A glutamate on a helix of the target, a PE family protein from Actinomycetes, lay in the middle of the binding site, with a methionine one turn away. The binder facing it was a 117-residue nanobody. Every structure and outcome here was computed rather than measured in an assay.

Target: MAEPSAAFPRIPQELALQVKAQIESLMEHATVAANQGLAAVEEVVMSGAHSGAAAVVSQQKAVEINTDLMKVINGCTNLAHKLGVSVAQFAQHDADATSQLQSISPL

Starting nanobody: QWQLVESGGGLVQAGGSLRLSCTASGFTVSTVPMGWYRQTAGNEREWVAFIFSRGPLRYADSVKGRFTISRDNAKNTVYLQMNSLKPEDTAVYYCAAPRLLTTSISWGQGTPVTVSS

Predicted structure:
């Protein structure tokens, strides 16, 4: 009687969830950094005009760059979400396979 | 085209509180940096607080912990909550925003604040 065996090791669920959490943390920090970078440009605009010095800084261009950074951040956050979904689906398949093996009775 | 209208100034005793409002028209307050400045007689305007378009805040050291800048996008209004007021806070308070398509600053008319001892 030949029993089936796994041809490949399973992906560790704990490691995959750690990677998901790390991506989410990095994207939160990236958001803060992106907004602080835009704030630095905006501070020059506010300070330069007050001191009587003309500031030649495109606030609108900096907003465009910030918007593009947010698109990348949102994309990476979505990948972390998809990883979480894949981990949940993998855990369900493992549970189903175990149940099927337990329901098979030798005669 | 761009207009800033300050309100909420007045006379208050030391230790008291006031909330200043700056309502903008002609632009959306969340799209540009906004700030509060103040000026005493015979002196240049000094910055008090900035709120940047994505939310970061800055405060002058003399007001940290006592003043809070905030924004209400639905009312197109920026606020300055001033607590634990001191006689040194007596000034005319101005709301400021950069002009669209220029490097200059638009100012409101100012709202006077007097803190009596």
């Amino acid at each position: 009687m030949a029993e089936p065996s796994a041809a490949f090791p399973r992906i560790p669920q704990e490691l995959a969830l750690q990677v998901k959490a790390q991506i989410e943390s990095l994207m939160e920090h990236a958001t803060v950094a992106a907004n602080q970078g835009l704030a630095a440009v905006e501070e020059v605009v506010m300070s330069g005009a007050h001191s009587g010095a003309a500031a030649v800084v495109s606030q609108q261009k900096a907003v465009e760059i910030n918007t593009d950074l947010m698109k990348v951040i949102n994309g990476c956050t979505n990948l972390a979400h998809k990883l979480g979904v894949s981990v949940a689906q993998f855990a369900q398949h493992d549970a189903d396979a175990t149940s099927q093996l337990q329901s098979i009775s030798p005669l | 085209q761009w207009q800033l209208v300050e309100s909420g100034g007045g006379l208050v005793q030391a230790g008291g509180s006031l909330r200043l409002s700056c309502t903008a028209s002609g632009f959306t307050v969340s799209t540009v940096p906004m700030g509060w400045y103040r000026q005493t007689a015979g002196n240049e305007r000094e910055w008090v607080a900035f709120i940047f378009s994505r939310g970061p805040l800055r405060y002058a050291d003399s007001v940290k912990g006592r003043f809070t800048i905030s924004r209400d996008n639905a009312k197109n209004t920026v606020y300055l909550q001033m607590n634990s007021l001191k006689p040194e806070d007596t000034a005319v308070y101005y709301c400021a925003a950069p002009r669209l398509l220029t490097t200059s600053i638009s100012w409101g008319q100012g709202t006077p604040v007097t803190v009596s001892s």

Numbering runs sequentially along each chain, with no antibody scheme. Each step altered the best design so far, called the incumbent.

## Step 1: Ser53

Serine 53, in the binder's CDR2, was changed to asparagine. The serine had hydrogen-bonded to the target's Glu42 through both backbone and side chain. Given this substitution, the nanobody was predicted to bind worse. It could not be placed reliably, perhaps because the longer amide upset those bonds.

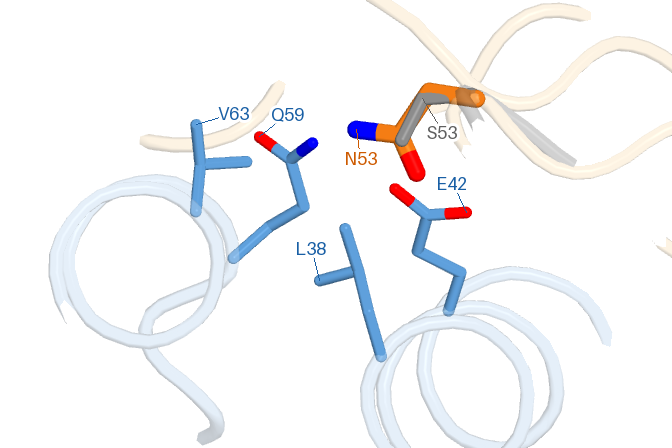
Serine 53 to asparagine, overlaid on the earlier pose near target Glu42, with the old side chain gray, the new one orange and target residues blue. Here and below, any dashes link polar atoms that lie close in one sampled model; the text follows the consensus of the predictions, so the two can differ.

## Step 2: Ile105

Isoleucine 105 to serine replaced a CDR3 side chain resting on the target's Met46 and Ala49. It made for a worse predicted binder. No dependable arrangement emerged, but a small polar group probably covered that greasy patch poorly.

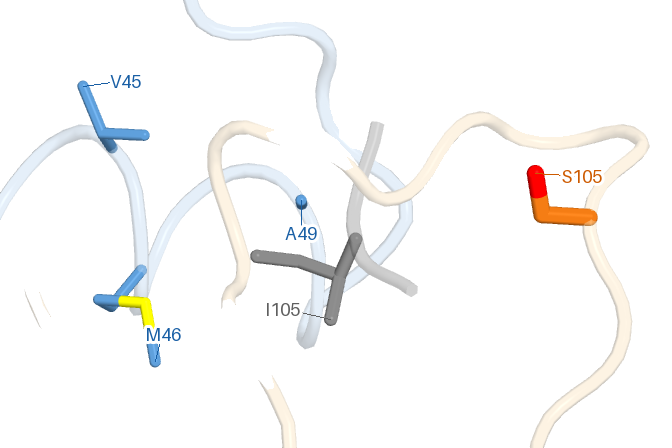
Isoleucine 105 to serine, overlaid on the earlier pose beside target Met46 and Ala49.

## Step 3: Pro56 and Ile105

Proline 56 to aspartate came with isoleucine 105 to leucine. The proline had touched target Ala39, and the isoleucine Met46 and Ala49. The computed interface was better, and this variant became the incumbent. Asp56 kept the Ala39 contact and Leu105 kept only Met46, so the contacts did not explain the gain, and neither substitution could be credited alone.

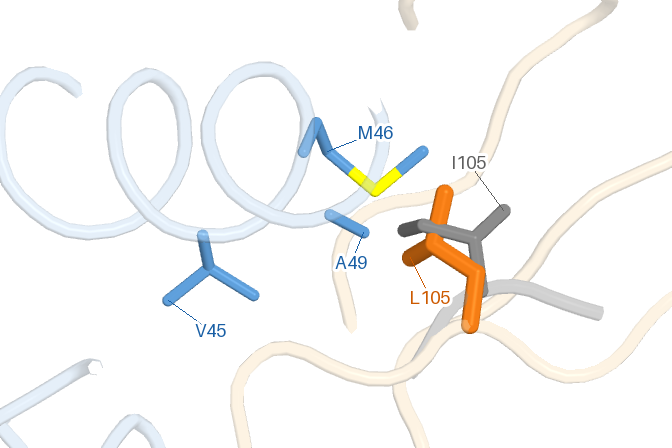
Isoleucine 105 to leucine beside target Val45, Met46 and Ala49.

## Step 4: Pro98

Proline 98 to tyrosine enlarged a CDR3 residue lying against target Val45. Predicted binding went down sharply. With no trustworthy complex to inspect, one guess was that this design could not accommodate the ring.

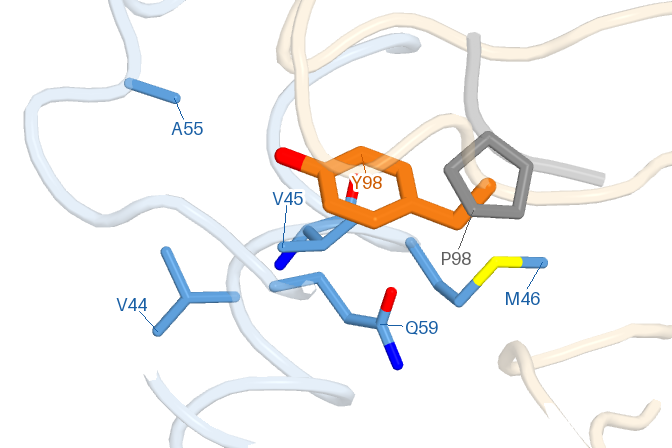
Proline 98 to tyrosine, overlaid on the earlier pose near target Val45 and Gln59.

## Step 5: Asp56, Thr103 and Leu105

This step combined aspartate 56 to tryptophan, threonine 103 to leucine and leucine 105 to phenylalanine. The old residues had met target Ala39, Ala55 and Met46, respectively. The set was predicted to be strongly detrimental. The binder's position became uncertain, possibly from the combined bulk.

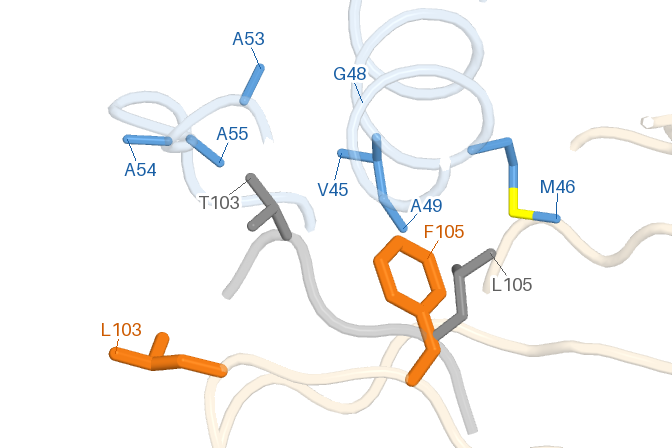
Threonine 103 to leucine and leucine 105 to phenylalanine, overlaid on the earlier pose near target Met46 and Ala55.

## Step 6: Pro33

Proline 33 to arginine altered a CDR1 residue nestled among the target's Glu42, Met46 and Gln59. Modelled affinity declined steeply, and no convincing fit was found. Arginine could in principle pair with glutamate, but was probably too long for this spot.

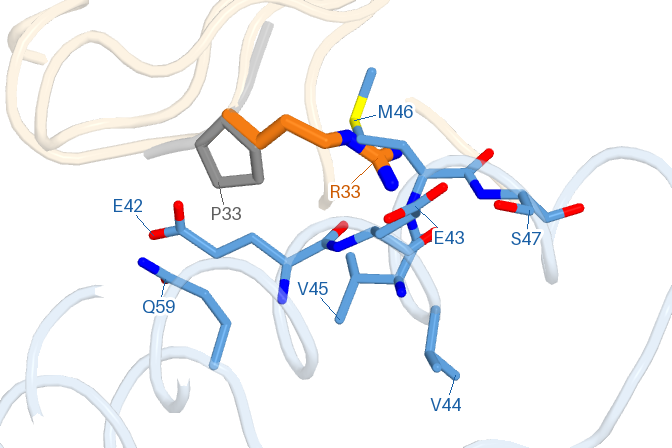
Proline 33 to arginine, overlaid on the earlier pose among target Glu42, Met46 and Gln59.

## Step 7: Phe52

Phenylalanine 52 to alanine removed a CDR2 ring that had lain across target Ala39, Glu42 and Glu43. The trimmed nanobody was expected to bind better and was carried forward.

Ala52 touched only Ala39, while the binder's Phe50 took over both glutamates and its Leu105 reached target His50. Framework Tyr37 lost a hydrogen bond to the target's Met46 backbone. Removing the ring may have let neighbouring residues settle more favorably.

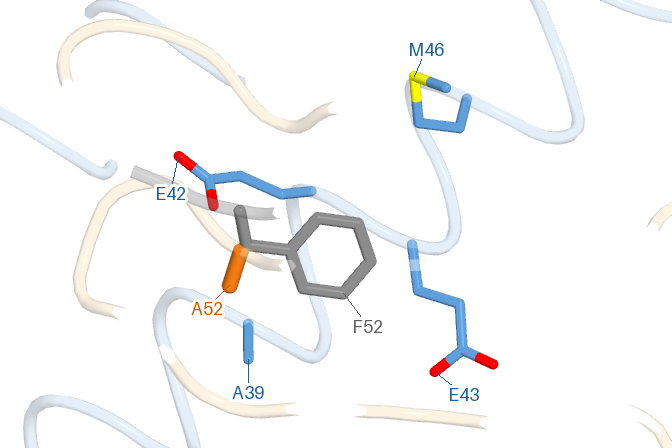
Phenylalanine 52 to alanine facing target Ala39, Glu42 and Glu43.

## Step 8: Leu101

Leucine 101 to glycine removed a CDR3 side chain that only grazed target Gln60. The result was a worse binder by prediction. Glycine still brushed Gln60, and binder Tyr37 regained its hydrogen bond and leaned on Met46, while Leu105 lost target His50. A floppier loop may have been the cost.

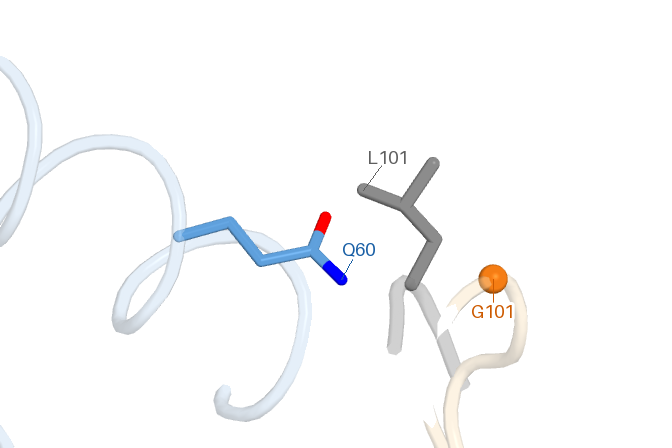
Leucine 101 to glycine near target Gln60, with the old binder overlaid on the new pose.

## Step 9: Ala52, Asp56 and Thr103

Alanine 52 to serine, aspartate 56 to arginine and threonine 103 to serine came together. The first two positions had touched target Ala39, and the third by now Ala53. The modelled interface was about equal to that of the incumbent, which stayed.

Ser52 and Arg56 both met Ala39, the arginine also reached target Asn35 and Gln36, and Ser103 hydrogen-bonded to the target's Ala55 backbone. The extra contacts brought no evident net benefit.

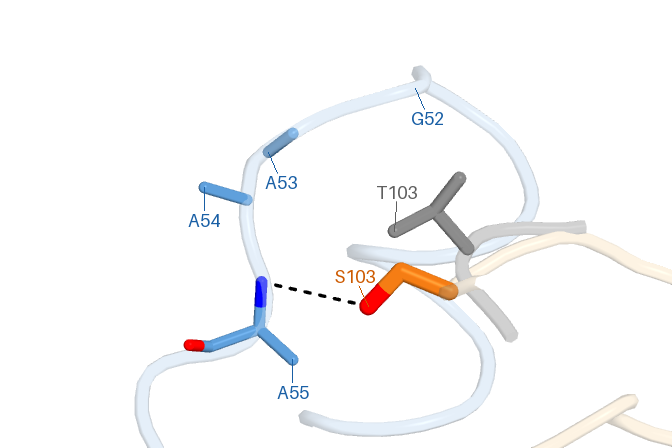
Threonine 103 to serine beside target Ala53 and Ala55.

## Step 10: Ser53, Thr102 and Thr103

Serine 53 to aspartate joined threonine 102 to proline and threonine 103 to arginine. On the target, the serine had bonded to Glu42, while the threonines had skimmed Ala55 and rested on Ala53, respectively. Computed binding fell a long way, leaving no credible placement. Repulsion between aspartate and Glu42 was plausible, though the CDR3 substitutions may have contributed.

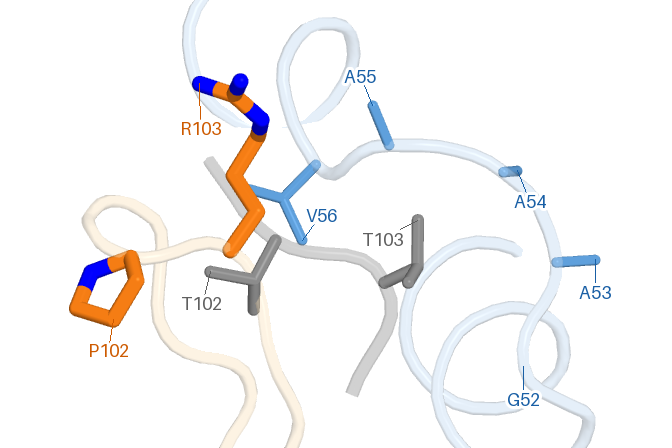
Threonine 102 to proline and threonine 103 to arginine, overlaid on the earlier pose near target Ala53 and Ala55.

## Step 11: Pro98

Proline 98 to tyrosine came up again, with the proline now touching target Val45 and Met46. It was predicted to be beneficial and was kept. Tyr98 spread across the target's Val45, Ala49 and Gln59.

The only sequence difference from step 4 was alanine in place of the binder's Phe52. Losing that ring may have let the nanobody sit in a way that left room for this one.

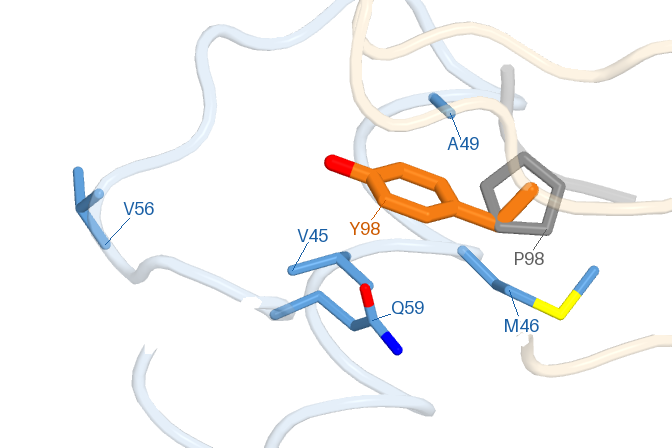
Proline 98 to tyrosine among target Val45, Ala49 and Gln59.

## Step 12: Ser53 and Leu100

Serine 53 to histidine and leucine 100 to asparagine replaced partners of target Glu42 and Gln60, respectively. In silico, affinity dropped far below the incumbent's. The geometry was unresolved, and although the lost serine hydroxyl was a likely cause, the pair could not be separated.

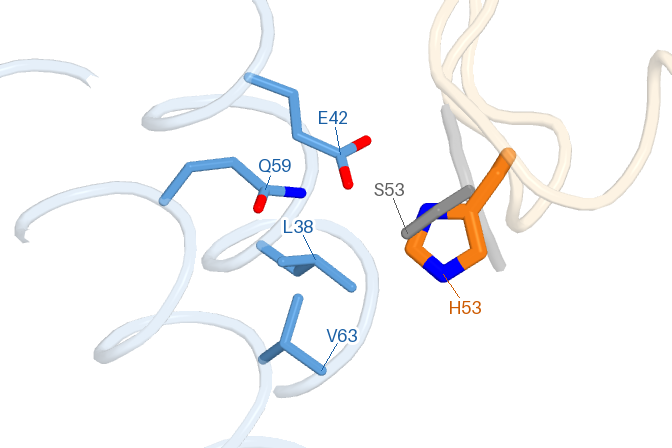
Serine 53 to histidine near target Leu38 and Glu42.

## Step 13: Ser53

Serine 53 to lysine put a positive charge where the hydroxyl had bonded to target Glu42. This nanobody was predicted to bind far worse and had no clear docking position. Opposite charge apparently could not replace a short, well-placed hydrogen bond donor.

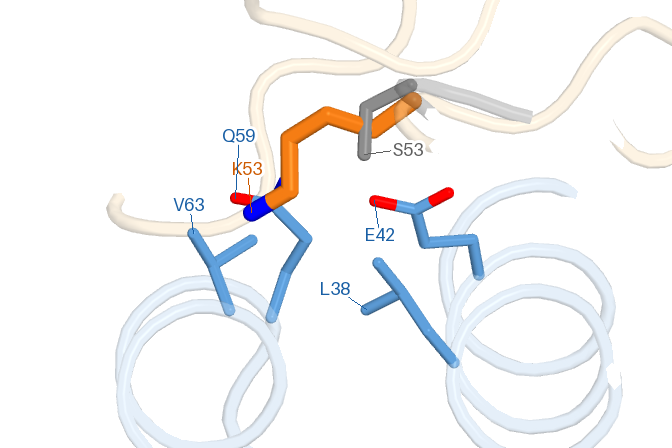
Serine 53 to lysine, overlaid on the earlier pose near target Glu42 and Val63.

## Step 14: Asp56, Leu100 and Thr103

Aspartate 56 to threonine accompanied leucine 100 to proline and threonine 103 to aspartate. The old aspartate had met target Asn35 and Ala39, the leucine Gln60, and the threonine, faintly, Ala49. Together they made for a better predicted binder, the new incumbent.

Thr56 and Pro100 retained Ala39 and Gln60, and Asp103 lay against target Ala55, hydrogen-bonding to its backbone. Elsewhere, the binder's Thr31 backbone and Arg58 gained hydrogen bonds to target Gln59 and Gln36, and Tyr98 reached Met46. A stiffer, better anchored CDR3 may have helped, but no substitution was tested alone.

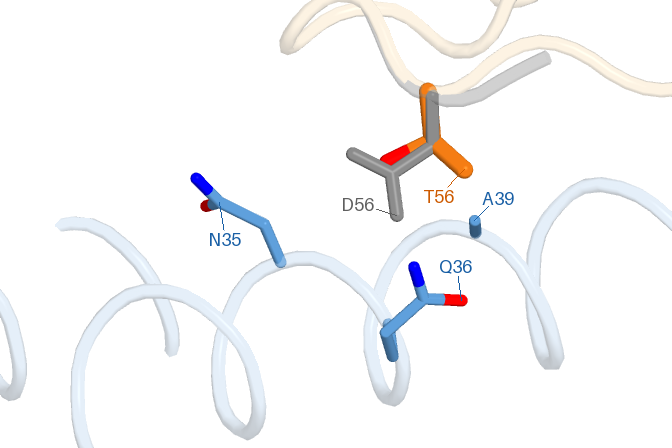
Aspartate 56 to threonine beside target Asn35, Gln36 and Ala39.

## Step 15: Pro33

Proline 33 to tryptophan changed the residue still tucked against target Glu42, Met46 and Gln59. The computed interface was much worse than the incumbent's, with no reliable structure. As with arginine, size was the likely problem.

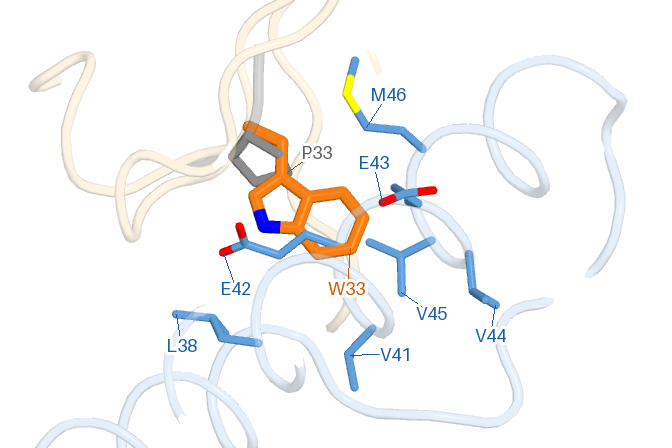
Proline 33 to tryptophan, overlaid on the earlier pose near target Glu42 and Met46.

## Step 16: Phe50 and Ser53

Phenylalanine 50 to arginine was paired with serine 53 to tyrosine. The phenylalanine had covered target Glu42, Glu43 and Met46, and the serine had bonded to Glu42. Expected binding went down heavily. No settled complex appeared, perhaps because packing and hydrogen bonding were disrupted together.

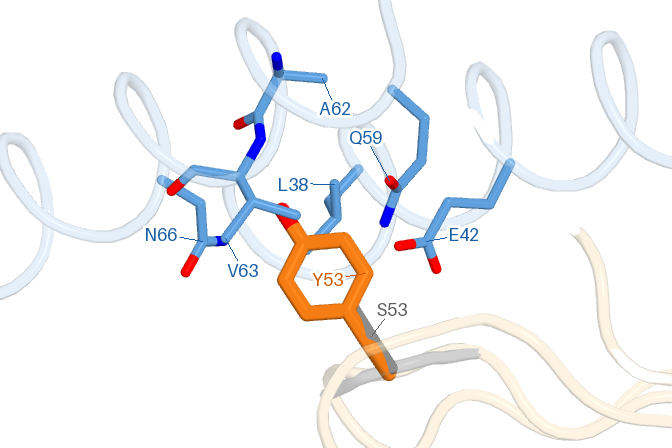
Serine 53 to tyrosine, overlaid on the earlier pose near target Leu38, Glu42 and Val63.

## What the target favored

The best design came from step 14 and was predicted to bind far better than the start, with moderate confidence in its interface. It carried Ala52, Thr56, Tyr98, Pro100, Asp103 and Leu105.

Final nanobody: QWQLVESGGGLVQAGGSLRLSCTASGFTVSTVPMGWYRQTAGNEREWVAFIASRGTLRYADSVKGRFTISRDNAKNTVYLQMNSLKPEDTAVYYCAAYRPLTDSLSWGQGTPVTVSS

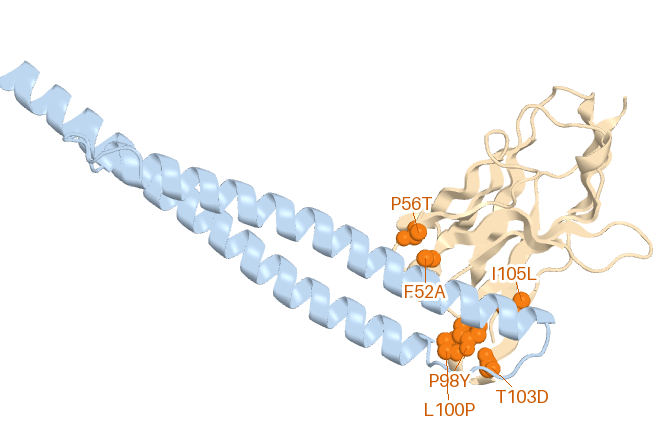
The final complex, with the target pale blue, the binder pale orange and side chains that differ from the start as orange spheres.

The predictions favored compact binder residues around target Glu42: serine at 53 for hydrogen bonds, proline at 33 and alanine at 52. Around target Met46 they favored hydrophobic cover from Phe50, Leu105 and Tyr98, the last only once position 52 was small. At the edges, the modelled binder paired Arg58 with target Glu43 in a salt bridge, and hydrogen-bonded Arg54 to Asn66 and Thr67 and Asp103 to the Ala55 backbone, though none of these was tested in isolation.

The predictions argued against anything larger at binder positions 33 or 53, even with a complementary charge, and against glycine at 101 or a small polar residue at 105.